# Minibinder variants against an XRE family transcriptional regulator

The target was an XRE family transcriptional regulator from Marinagarivorans cellulosilyticus, annotated as a regulator of aerobic/anaerobic benzoate catabolism. The sequence used may cover only one domain.

Target sequence: MGTSLAAMKKRYPMASHAPTKDDIRLKTAEACKNVGIFIRSERKKRGITQEKLAEFAGISEKYLSSIENGKEGNISLGYLVAVGLVLEIELNDWFRQDEP

Starting binder, 91 residues: SKEQREAKAAMREMIKEGKAQRKEAKAKKKALKKAGEPTGFAQFLIDLQKAYIDHLKFPLKKPGVPADLRLRIVALARKNMKEIMAVVADL

Modelled complex:
Amino acid sequence: MGTSLAAMKKRYPMASHAPTKDDIRLKTAEACKNVGIFIRSERKKRGITQEKLAEFAGISEKYLSSIENGKEGNISLGYLVAVGLVLEIELNDWFRQDEP
Amino acid sequence: SKEQREAKAAMREMIKEGKAQRKEAKAKKKALKKAGEPTGFAQFLIDLQKAYIDHLKFPLKKPGVPADLRLRIVALARKNMKEIMAVVADL
């Protein structure tokens, strides 16, 4: 159970010696694709359409579709929280999506 | 309906609690700054708290959200914000 919010503090320190801009962009794109796959899976488990999820999360259906299909390279924290609240995704479950 | 009113009241209460928790997290960030400690993680926690507060306010005002969904959202937000506050206490 070491994939908590506290573990994130150790794994991704804020700082001046961060990777190059291209490294950040690539890792962010990979993370956003994984998030999209996770959202689609959790939404389908609950039998909710993209339309209803978008409606209750307060985002456009087009934007949700782009997220789920891995076409967004940067997803706002607020939208992830909104989607997660509707799908009942626990905070720590977001951090485990990097694993198969 | 009565169920809708009760669910919305629970959402408002969670928003109120969240705002107090965020104020506490900001005090922790300020103390870290005075001590010359890094504040980036504290700022992330503060931003995460704001995201939860804002996304309780939206479904609170949205018509057509089922009352049981409102209560499940509140329960999850409370659980997640409790986890955030445990980390804030460790700052």

The site was a largely helical, hydrophobic surface that included target L5, M8, F56, L77, V81, L85 and L91, bordered by K9, E55, E88 and E90. The binder faced it with its second and third helices and the loop between them.

All structures and outcomes here were computed, with each effect taken from a prediction of the interface and none measured. A script chose the changes, applying them to the best design so far.

## H55Y

Given H55Y, the model expected greatly diminished binding relative to the starting design. Binder H55, in helix 2, had hydrogen-bonded to the backbone of target G78 and rested against G78 and A82. The tyrosine variant could not be placed reliably on the target. Its longer side chain may have been unable to keep that bond in so close a fit.

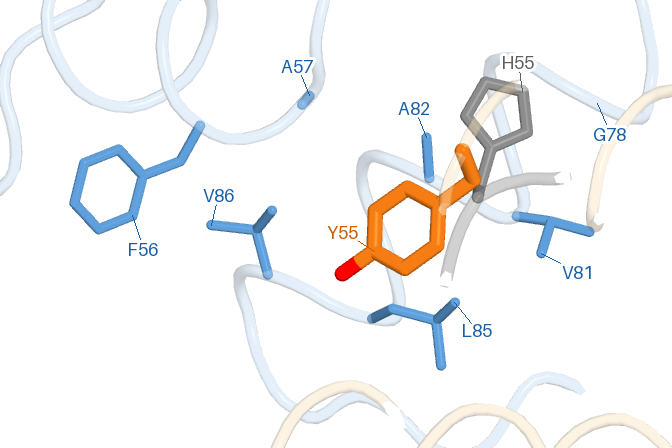
H55Y near target G78, V81 and A82, with the old side chain in gray, the new one in orange and target residues in blue. The close-ups each come from a single predicted structure, whose polar contacts are dashed; only those that persist from model to model count as bonds in the text.

## H55F

Carrying H55F, the binder was predicted to bind far worse than the starting design, again without a dependable binding mode. Phenylalanine has no side-chain group to hydrogen-bond to target G78. Together, the two substitutions suggested that this spot preferred a compact polar ring to a larger aromatic one.

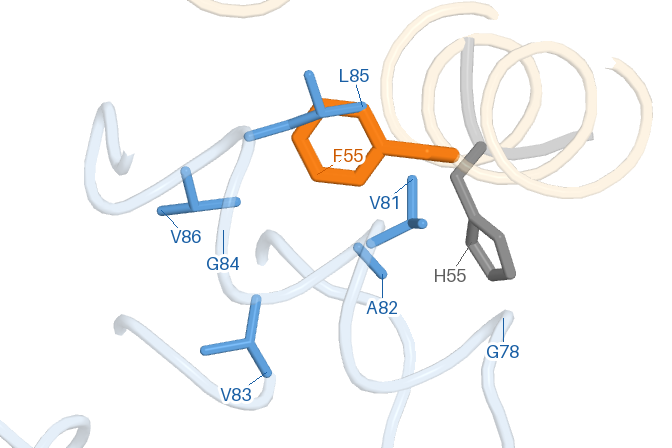
H55F laid onto the earlier pose, beside target G78, A82 and L85.

## L48F and L91Q

One would have expected the L48F/L91Q variant to bind much more weakly than the starting design. Binder L48 had nestled among target L5, L77 and L91, whereas the binder's own terminal L91 only grazed target K9. The variant's placement was uncertain. Crowding of the leucine cluster by phenylalanine was a plausible cause, although the changes were not tested separately.

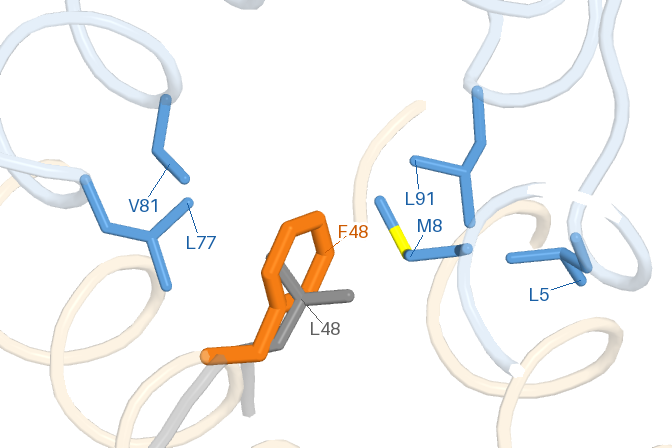
L48F among target L5, M8, L77, V81 and L91.

## L69M and E83K

L69M with E83K was predicted to be unfavorable for binding. In helix 3, binder L69 had leaned on target F56, and E83 had brushed target L91 and N92. No trustworthy complex emerged. A more flexible methionine might have held F56 less well, or the charge reversal might have disturbed its surroundings.

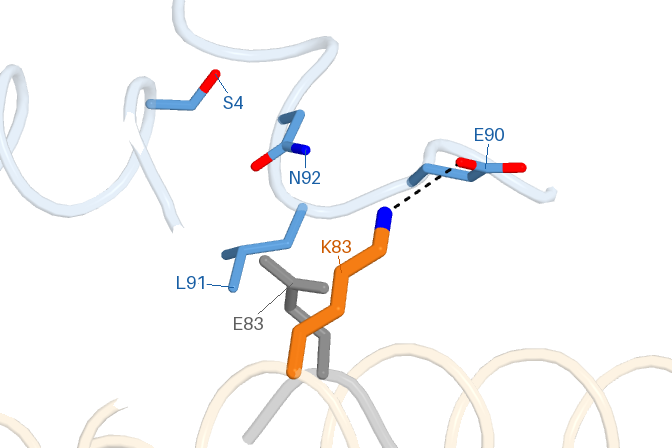
E83K near target S4, E90, L91 and N92.

## I46V and N80D

The short version for I46V with N80D: likely better binding. Binder position 46, in helix 2, had no consistent target contact with either side chain. In helix 3, D80 did what N80 had done, lying against target L91 and hydrogen-bonding to its backbone. Aspartate is close to asparagine in size and can likewise accept a bond from a backbone NH.

Elsewhere, binder A51 gained contact with target L77, hinting at a small shift in fit, but the contacts did not reveal which change helped. Both were carried forward.

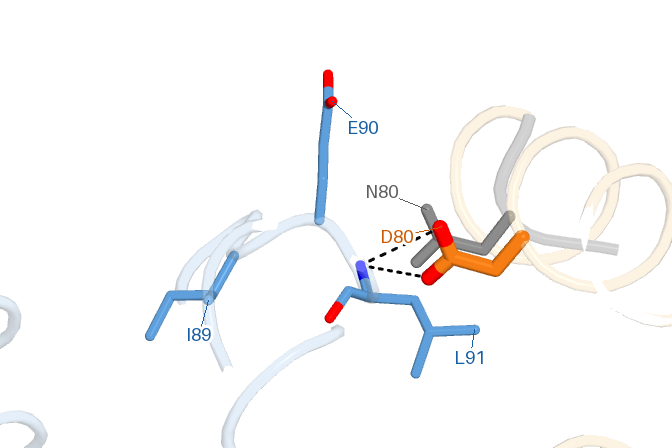
N80D beside target I89, E90 and L91.

## G64A and A77R

Given G64A and A77R, the model expected binding far below that of the best design so far, and left the binder's position unresolved. Binder G64, in the loop, had only skimmed target F56, as had A77 with target L85. Alanine may have restricted a turn that needed glycine, or arginine may have brought too much bulk and charge toward L85.

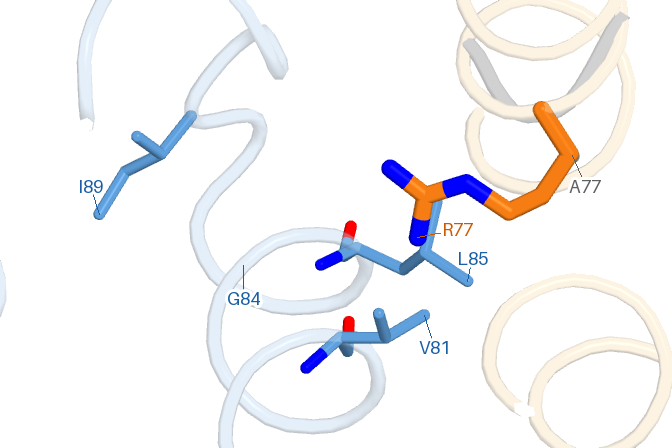
A77R laid onto the earlier pose, near target V81, G84, L85 and I89.

## Y52R

Carrying Y52R, the binder was predicted to bind far worse than the best design so far. Binder Y52, in helix 2, had covered target V81 and L85, and the arginine variant had no convincing docked arrangement. Replacing a broad ring with a flexible, charged chain probably suited this nonpolar patch poorly.

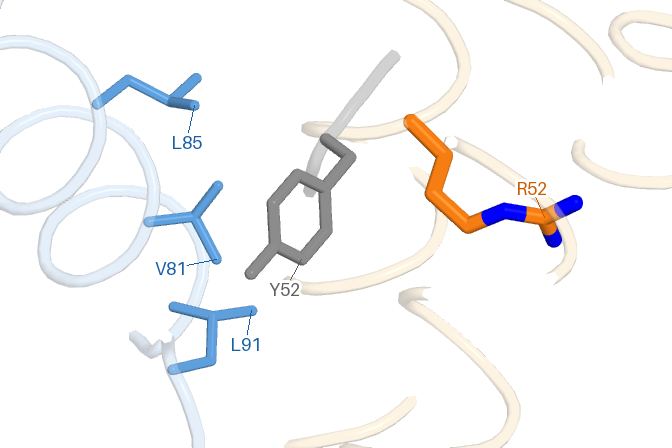
Y52R facing target V81, L85 and L91.

## Y52R and H55M

One would have expected the Y52R/H55M variant to hold the target much more weakly than the best design so far. In that design, binder H55 lay against target A57, A82 and L85, next to Y52 on V81 and L85. With both rings gone, the complex was poorly defined. Methionine did not rescue Y52R, and its own effect remained unknown.

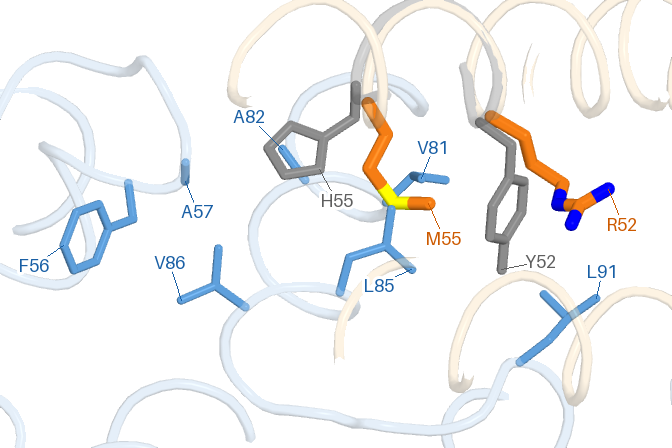
H55M and Y52R laid onto the earlier pose, near target A57, V81, A82 and L85.

## Y52F and D80V

Y52F with D80V was computed to be strongly unfavorable for binding, and gave no reliable geometry. Phenylalanine retained the ring that had covered target V81 and L85, dropping only the hydroxyl. Valine, however, could not make binder D80's side-chain hydrogen bond to the backbone of target L91. That loss seemed the likelier cause, though neither change was isolated.

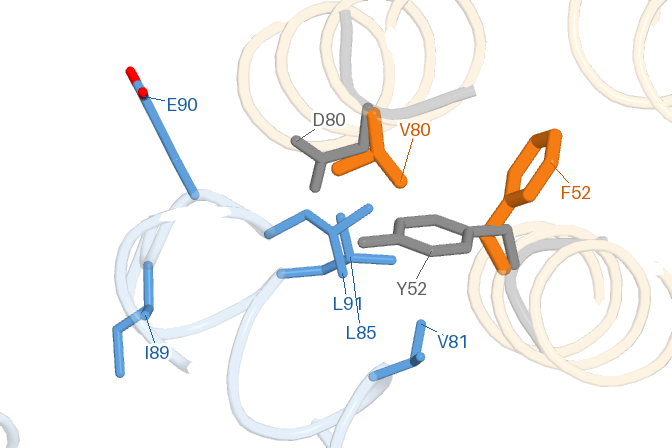
Y52F and D80V laid onto the earlier pose, with target V81, L85, E90 and L91.

## F41I

The short version for F41I: likely much worse binding. Binder F41, in helix 2, had touched target K9 in the starting design but had no consistent contact in the best design so far, so lost contacts did not explain the result. The variant could not be docked with certainty. Isoleucine branches close to the backbone and may have sat awkwardly in the helix.

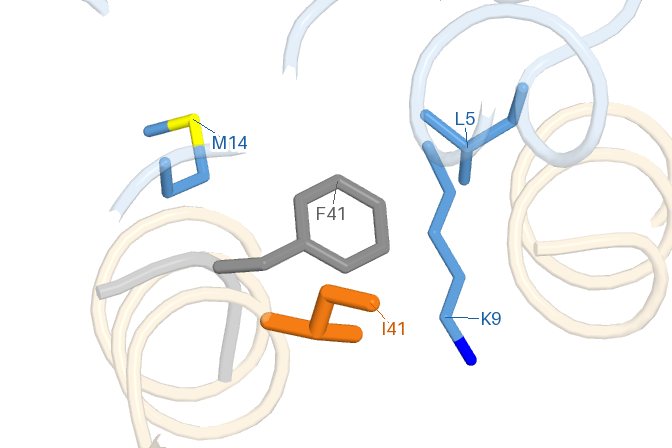
F41I laid onto the earlier pose, near target L5, K9 and M14.

## F41L

Given F41L, the model expected improved binding. Where phenylalanine had made no lasting contact, binder L41 settled against target K9, presumably along the nonpolar stem of the lysine. Leucine branches farther out than isoleucine and suits helices better, which may explain why these isomers fared so differently. F41L was carried forward.

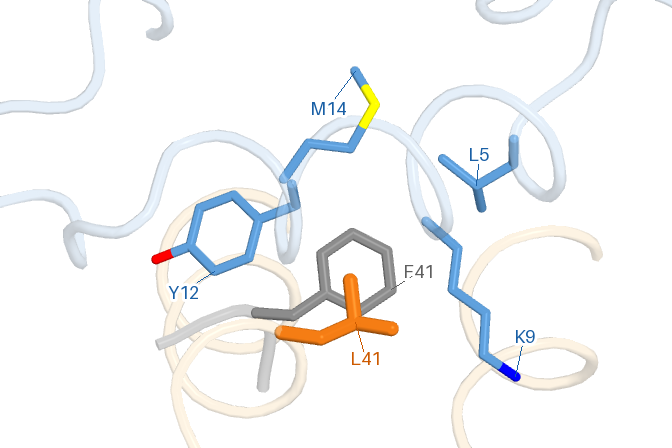
F41L near target L5, K9, Y12 and M14.

## I73V and K79R

Carrying I73V and K79R, the binder was predicted to bind far worse than the best design so far. In helix 3, binder I73 had pressed against target L85, and K79 had formed a salt bridge with target E90. Although both changes were conservative, no credible complex was found. Valine may have fallen short of L85, or arginine may have altered the geometry of the charge pair.

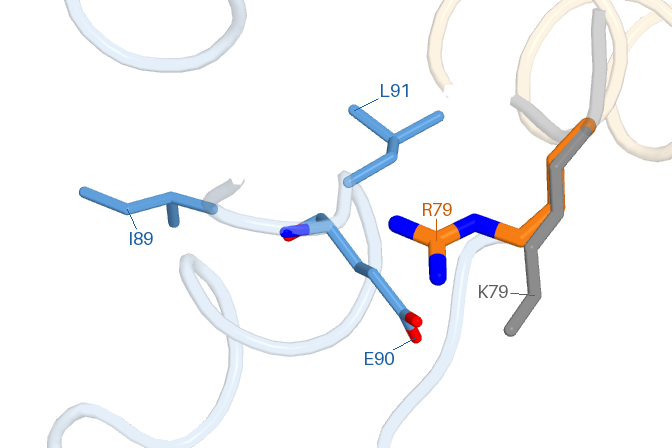
K79R laid onto the earlier pose, beside target I89, E90 and L91.

## L41F and P59S

One would have expected the L41F/P59S variant to bind much more tightly than the best design so far. Binder L41 had touched only target K9, while the restored phenylalanine reached M8, K9 and Y12. Binder P59, in helix 2, had made no regular contact, and S59 lightly brushed target F56.

This variant differed from the earlier, lower-ranked I46V/N80D design only by P59S, so serine accounted for the gain over that design. Removing proline may have relaxed helix 2 and let F41 seat more fully. Both changes were carried forward.

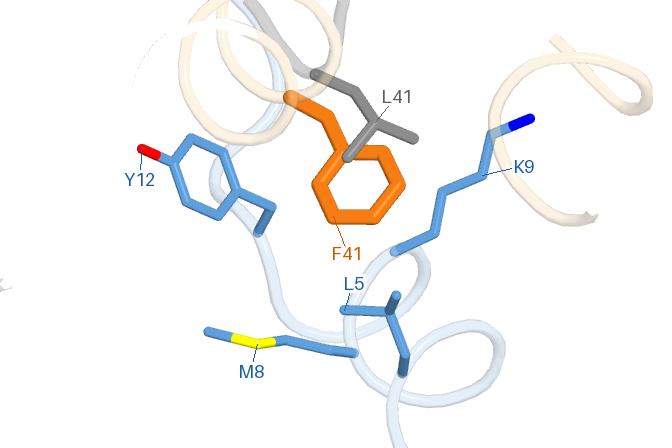
L41F among target L5, M8, K9 and Y12.

## A51Y and L69S

A51Y with L69S was predicted to be highly unfavorable for binding. Binder A51 had sat close against target V81, and L69 against target F56. The variant's orientation on the target was unclear. Tyrosine may have overfilled the first spot, and the small, polar serine may have left F56 uncovered; either could have sufficed.

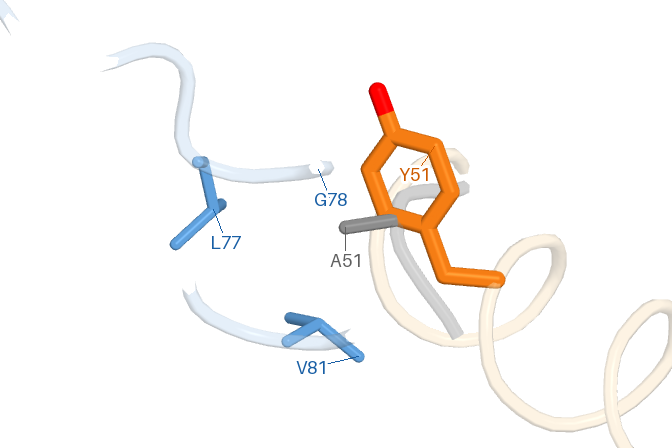
A51Y near target L77, G78 and V81.

## V65F and A77M

The short version for V65F with A77M: likely no real change in binding. In the loop, binder F65 met target F56 as valine had, and M77 merely grazed target L85, like alanine before it. Binder F44 gained contact with target M14, while binder K62 lost its contact with F56. The larger nonpolar side chains apparently fitted without net benefit, and were not kept.

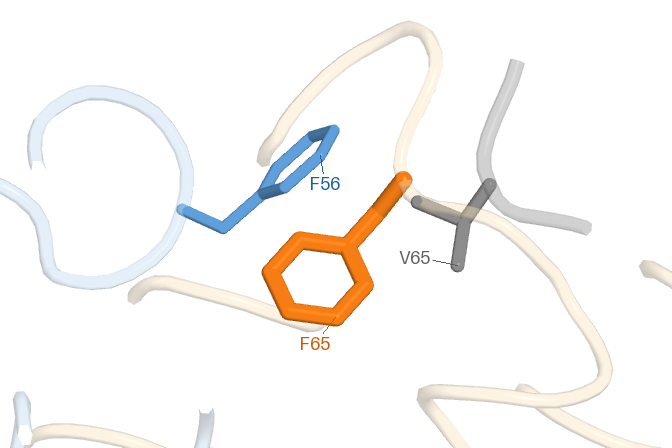
V65F beside target F56.

## F44Y and R72W

Given F44Y and R72W, the model expected sharply diminished binding. Binder F44 had contacted target M8 and L77, whereas Y44 kept L77 but exchanged M8 for I24. Binder W72 still touched target E88 but, being uncharged, lost the salt bridge that arginine had made. Either that loss or the added hydroxyl in a nonpolar area could have been responsible.

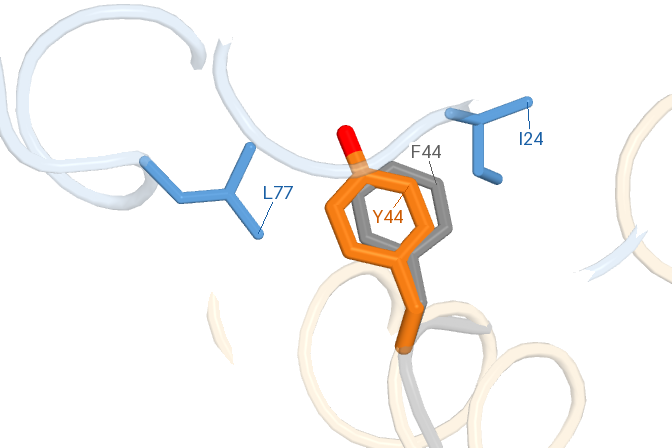
F44Y with target I24 and L77, the old binder laid onto the new pose.

## The final design

The best design overall came from the L41F/P59S variant. With position 41 back to phenylalanine, it differed from the start by I46V, P59S and N80D. Its interface was modelled with confidence, and its predicted binding was far better than the starting design's.

Final sequence: SKEQREAKAAMREMIKEGKAQRKEAKAKKKALKKAGEPTGFAQFLVDLQKAYIDHLKFSLKKPGVPADLRLRIVALARKDMKEIMAVVADL

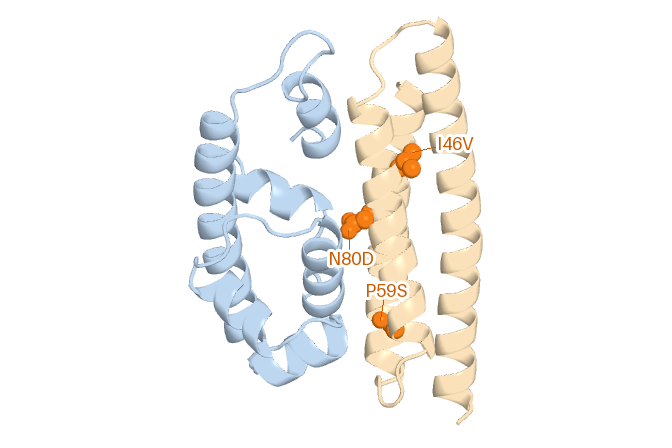
The final complex, with the target in pale blue, the binder in pale orange and side chains that differ from the start as orange spheres.

## What this target wanted from a binder

The predictions favored a closely fitted hydrophobic face. In helix 2, binder F41, F44, L45 and L48 covered target L5, M8, K9, Y12, L77 and L91. A small A51 and an aromatic Y52 met target V81, with the compact H55 beside A82 and L85. Nonpolar binder V65, P66 and L69 surrounded target F56, I73 and L76 met target L85, and I84 and V87 met target L5.

Around that face, the favored design placed positive binder K62, R72 and K79 opposite target E55, E88 and E90, respectively. It also kept a hydrogen-bonding side chain at binder position 80 for the backbone of target L91, and had serine in place of proline at 59.

The clearest things to avoid, according to the predictions, were tyrosine or phenylalanine at binder position 55, arginine at 52 and isoleucine at 41. Paired changes gave more tentative warnings against extra bulk at 48 or 51, smaller side chains at 69 or 73, and loss of the polar interactions at 72 or 80.